User: How does a binder grip a surface where exposed aromatic rings and small nonpolar residues lie among charged side chains? My target is a dual specificity protein phosphatase from Paramecium.

Target: MLNHNIALVMSLDNEIKDKGNLFVGGWESIKLIKDQQINAVLSAVWFGCKSLDKNVEHLIIKAEDNPNYEMSKHFEESVKFINDNLKITNVLVHCAAGISRSVCLIIAYMIKIHKIKPQDALMKIQQNRKWANPNDGFKKQLEKYYNEVIEGVQ

Starting nanobody: QVQLVESGGGVVQPGRSLRLSCAASGFTSGTLAMGWYRQAPGKQRELVASIITVNDEINYADSVKGRFTISRDNSKNTMYLQMNSLKPEDTAVYYCAKDGYDSSGRYGTYWGQGTQVTVSS

Reply: It has to cover the greasy parts while leaving polar groups a partner or access to water. The starting nanobody surrounds target W46 and F47, lays CDR2 against target W27, and reaches target A96, A97 and I99 with CDR3. All structures and outcomes here are computed rather than measured, and real binding may differ.

User: Is T31D with N55L an improvement or a regression?

Reply: A predicted improvement, and both mutations enter the working design. In CDR2, N55 has no stable contact, whereas leucine rests against target W27 and K31. Binder I58 also gains a backbone hydrogen bond to target K50. CDR1 position 31 stays off the target, so leucine is the likelier contributor, though neither mutation is tested alone.

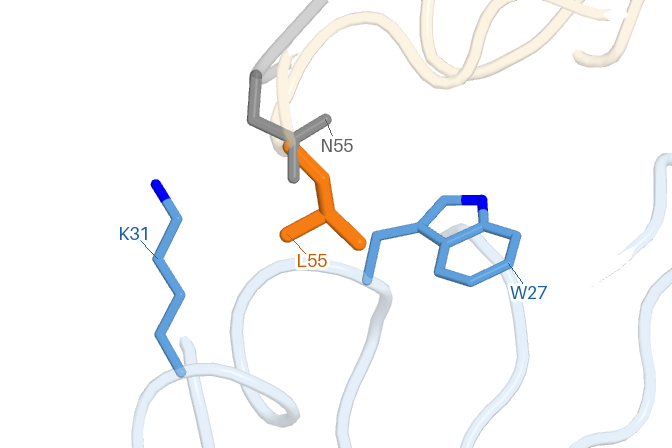
N55L beside target W27 and K31, with the old side chain gray, the new one orange and target residues blue. The close-ups each come from a single predicted structure, whose polar contacts are dashed; the description keeps to bonds found in a majority of the models.

User: Is the G35L variant stronger or weaker?

Reply: Much weaker, as modelled. This CDR1 glycine only grazes target F47. Leucine presses on the ring, but the pose shifts and hydrogen bonds to target F47 and K50 disappear, suggesting too little room.

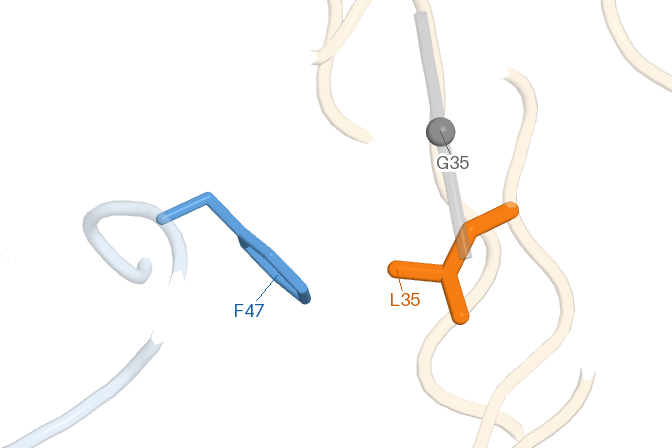
G35L beside target F47.

User: What is the expected outcome of V54K with K98L?

Reply: Likely comparable, so neither is kept. In CDR2, lysine retains valine's contact with target W27 but loses those with E28 and K31. CDR3 position 98 just brushes target F47 either way. The contacts don't explain why the losses are tolerated.

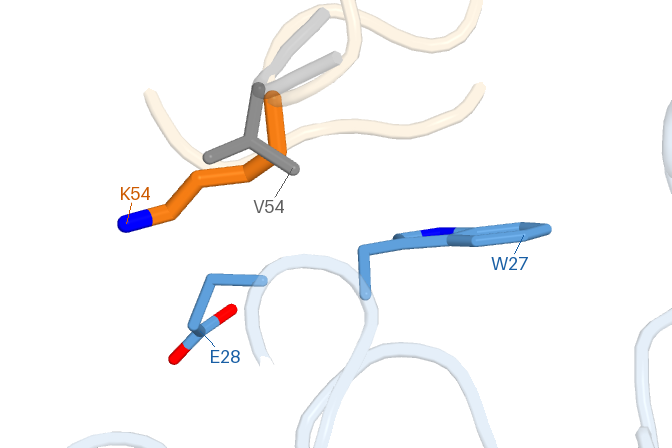
V54K near target W27 and E28.

User: Does A33V with T53V weaken or strengthen binding?

Reply: It weakens predicted binding. CDR1 position 33 now reaches target W46 as well as F47, while CDR2 position 53 stays out of contact. Binder S50 loses its hold on target F47, perhaps because of crowding around the ring.

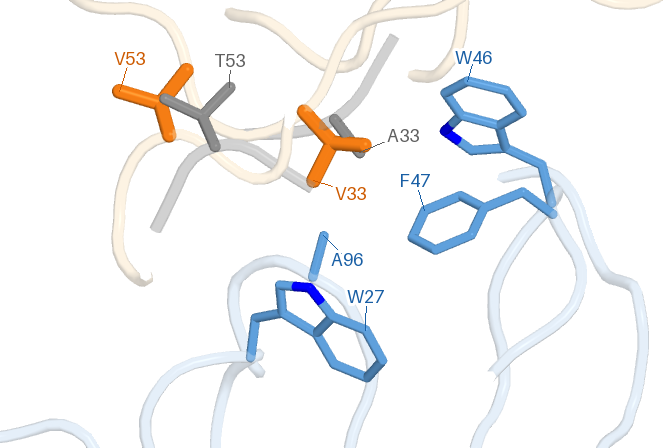
A33V and T53V with target W27, W46, F47 and A96.

User: Is S50M likely to make the binder stickier?

Reply: No, it is predicted to be less sticky. This CDR2 serine both touches target F47 and hydrogen-bonds to its backbone. Methionine keeps the packing but has no hydroxyl for that bond, a plausible reason for the decline.

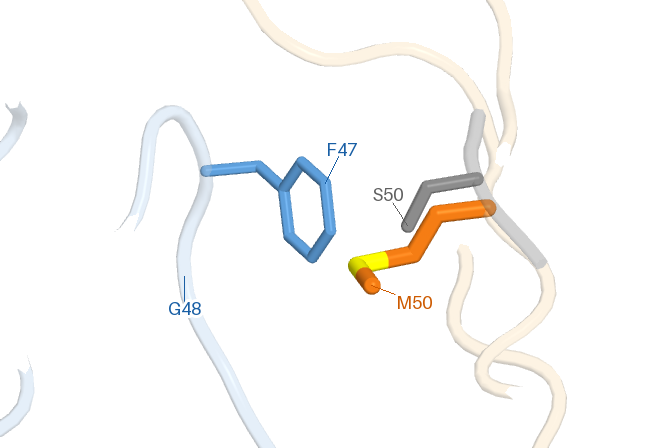
S50M beside target F47 and G48.

User: Does D99L improve complementarity?

Reply: No, predicted binding worsens greatly. In CDR3, D99 lies against target F47 and A96 and forms a salt bridge with target R101. With leucine the binder cannot be placed reliably, which suggests that the charge pair anchors it.

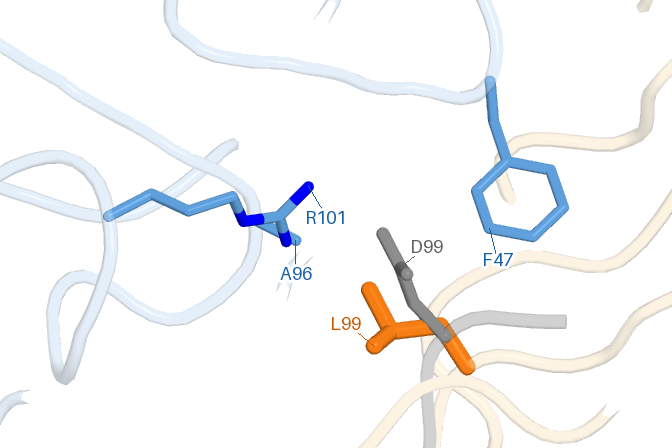
D99L with target F47, A96 and R101.

User: Is Y107F a step forward or back?

Reply: A large predicted step forward, and it joins the working design. This CDR3 ring keeps its contacts with target A96 and A97 and adds I99, while framework Y37 gains target K62. Only a hydroxyl is removed, so this nonpolar patch probably prefers a ring with no polar group to bury.

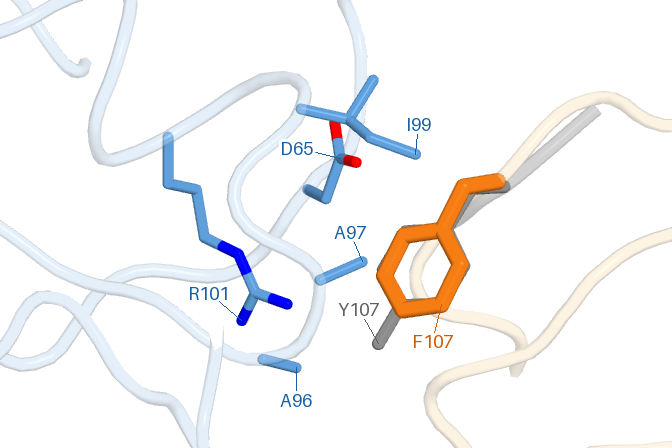
Y107F with target A96, A97 and I99.

User: Do L32Y, I58T and Y101R make a stronger or weaker binder?

Reply: Stronger in the prediction, and all three carry forward. CDR1 Y32 covers target A96 and A97 as leucine does, and CDR2 T58 preserves the backbone bond to target K50. In CDR3, binder R101 largely gives up tyrosine's contact with target I99. These contacts don't account for the gain.

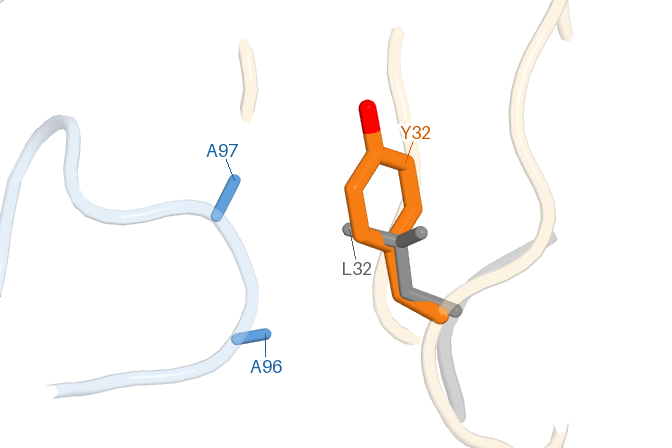
L32Y beside target A96 and A97.

User: What should I expect from A33Y, E57D and T58D?

Reply: Expect severely impaired binding. The original residues touch target F47 and K50, but the variant has no dependable pose. Tyrosine may be too bulky beside target F47, though the two aspartates could share the blame.

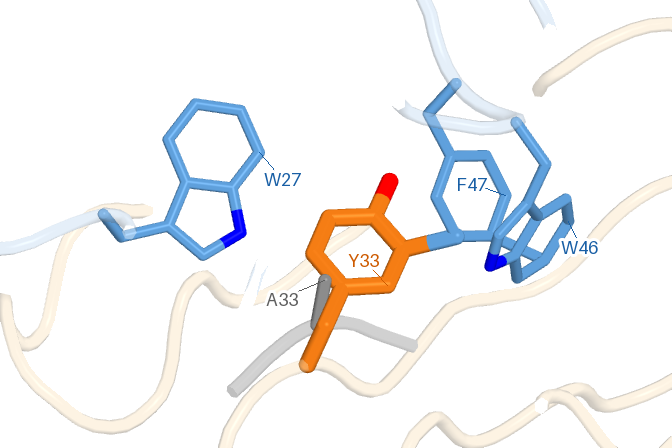
A33Y with target W27, W46 and F47.

User: Does A33V with S50A strengthen or weaken binding?

Reply: It sharply weakens modelled binding. Both positions still touch target F47, and valine adds target W27. However, alanine cannot make serine's hydrogen bond to the target F47 backbone, and binder N59 loses its bond there too. Extra packing apparently fails to compensate.

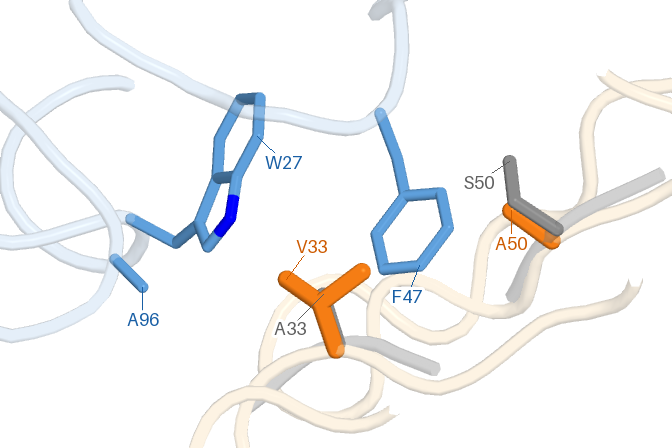
A33V and S50A with target W27, F47 and A96.

User: Would Y32N, V54P and F107W make it stickier?

Reply: No, predicted binding is about unchanged, and the working design stays. Binder N32 trades contact with target A97 for a hydrogen bond to the A96 backbone. Proline preserves valine's contacts, and tryptophan covers the same patch as phenylalanine.

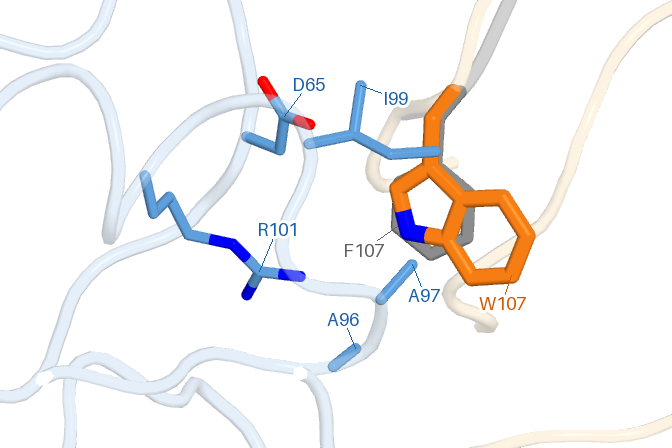
F107W with target A96, A97 and I99.

User: Do I52T, R101K and F107M improve the fit?

Reply: No, computed binding is far worse. CDR2 position 52 keeps target W27 but loses F47, and methionine loses target A96. Binder position 101 only skims target I99 either way. Thinner coverage of two nonpolar patches may be responsible.

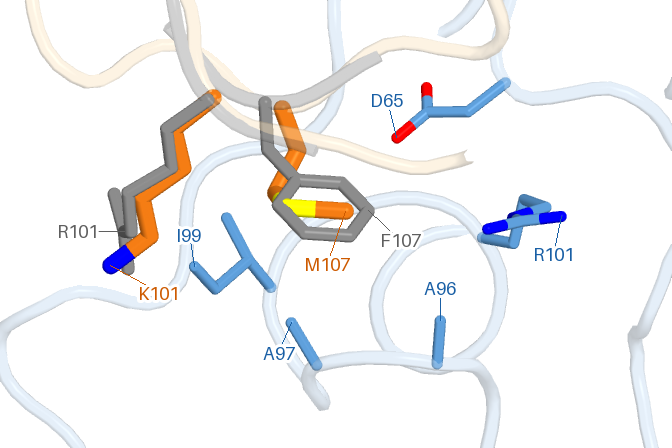
F107M and binder R101K with target A96, A97 and I99.

User: Are V54D, L55W and F107L an improvement or a regression?

Reply: A large predicted regression. Aspartate replaces valine's packing with a negative charge near target E28, inviting repulsion. Binder W55 keeps target W27 and swaps K31 for I30, while binder L107 holds target I99 but loses A96 and A97. Their effects cannot be separated.

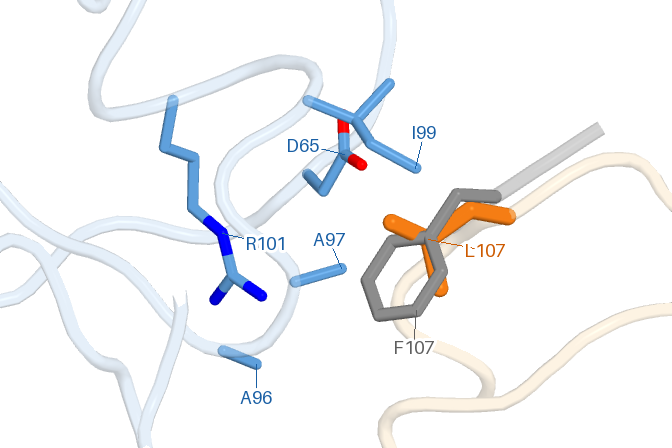
F107L with target A96, A97 and I99.

User: Is the variant with N59M and T109H stronger or weaker?

Reply: Far weaker, by prediction. In CDR2, methionine exchanges the hydrogen bond to the target F47 backbone for packing along target G48, C49 and K50. In CDR3, histidine loses threonine's backbone-to-backbone bond with target D65. Binder Y37 and S50 also lose their bonds to the target backbone, so a polar network seems to unravel.

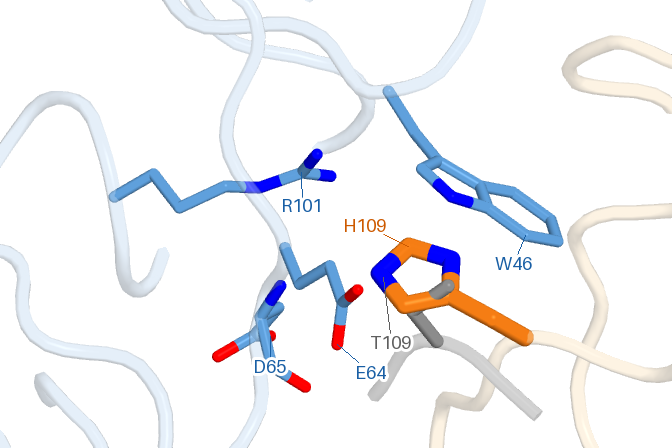
T109H with target W46, E64 and D65.

User: What is the outlook for I52P with R106Y?

Reply: Binding is expected to be badly impaired, and no reliable pose emerges. Binder I52 normally bridges target W27 and F47, whereas CDR3 R106 has no lasting contact. Proline may distort CDR2, although it is not tested alone.

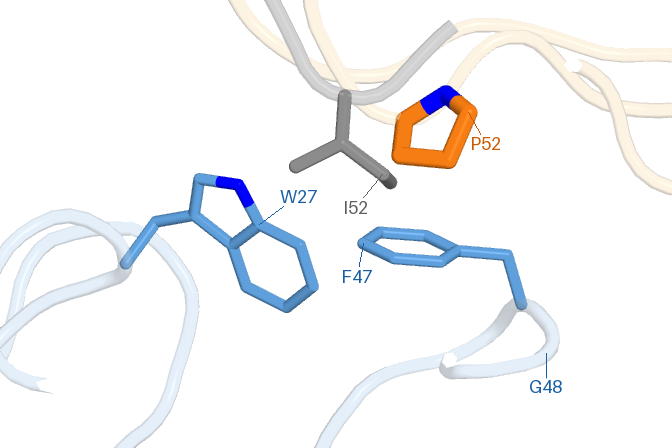
I52P with target W27, F47 and G48.

User: Does R106T weaken or strengthen binding?

Reply: Neither; predicted binding holds steady, and the mutation is not kept. Neither side chain settles against the target, which fits the lack of effect.

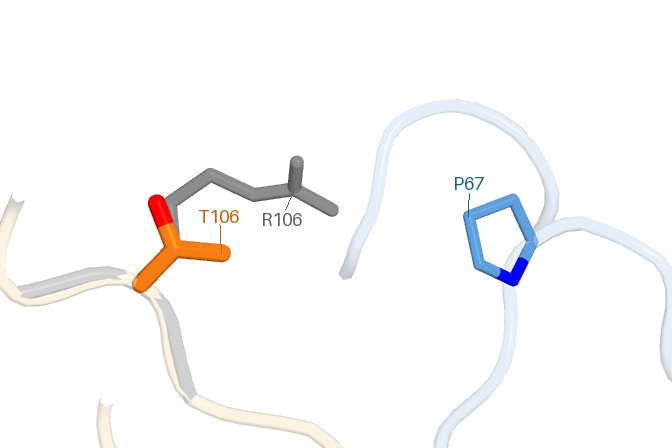
R106T with target P67.

User: Are I52F, N59L and G108K likely to add stickiness?

Reply: No, the modelled binder is much less sticky. Binder F52 still spans target W27 and F47, and CDR3 position 108 remains marginal. Leucine, like methionine at 59, touches target G48 and C49 but forfeits the hydrogen bond to F47. Binder V54 also loses its bond to target K31, and both losses may matter.

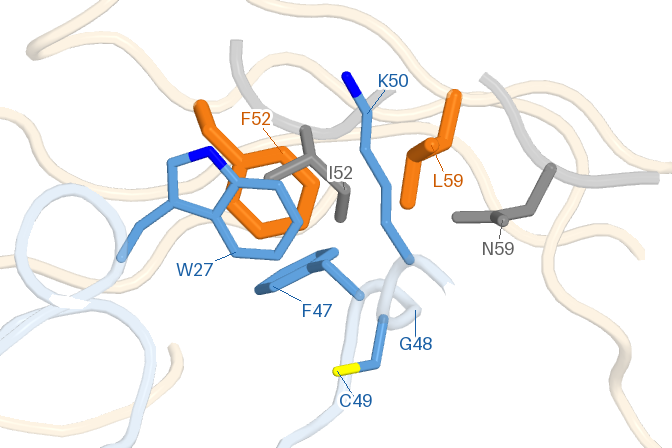
N59L and I52F with target W27, F47, G48 and C49.

User: Do R101G, F107L and T109I improve complementarity?

Reply: No, predicted binding worsens greatly. The pose shifts, glycine makes no stable contact, and binder L107 leaves the nonpolar patch for target N135. Isoleucine keeps target W46 and E64 but loses threonine's hydrogen bonds to target D65, which probably help position CDR3.

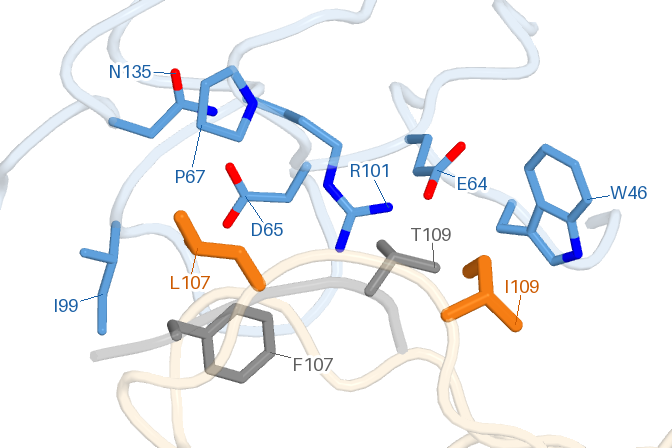
T109I and F107L with target W46, E64, D65 and N135.

User: Which design comes out best overall?

Reply: The one carrying T31D, L32Y, N55L, I58T, Y101R and Y107F. It is predicted to bind far better than the start, with a confidently modelled interface.

Final design: QVQLVESGGGVVQPGRSLRLSCAASGFTSGDYAMGWYRQAPGKQRELVASIITVLDETNYADSVKGRFTISRDNSKNTMYLQMNSLKPEDTAVYYCAKDGRDSSGRFGTYWGQGTQVTVSS

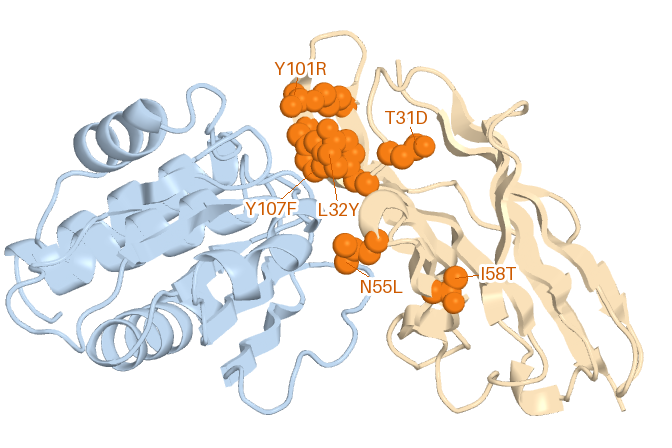
The final complex, with the target pale blue, the binder pale orange and side chains that differ from the start as orange spheres.

User: What does this target want from a binder?

Reply: The predictions favor nonpolar cover held in place by specific polar bonds. The clearest gain is phenylalanine at binder 107, over target A96, A97 and I99; tryptophan appears tolerated, while variants with leucine or methionine there fare poorly. Binder I52, V54 and L55 supply nonpolar cover for target W27.

Around target F47, the predictions favor small residues at binder 33 and 35, with binder S50 and N59 hydrogen-bonding to the target backbone and framework Y37 and W111 holding target W46. They also favor binder D99 paired with target R101, and binder T109 bonded to target D65.

They argue against crowding target F47, placing negative charge near target E28, or trading those polar bonds for greasy bulk. Single mutations support the preferences at binder 35, 50, 99 and 107; the rest are inferred from contacts and combined mutations.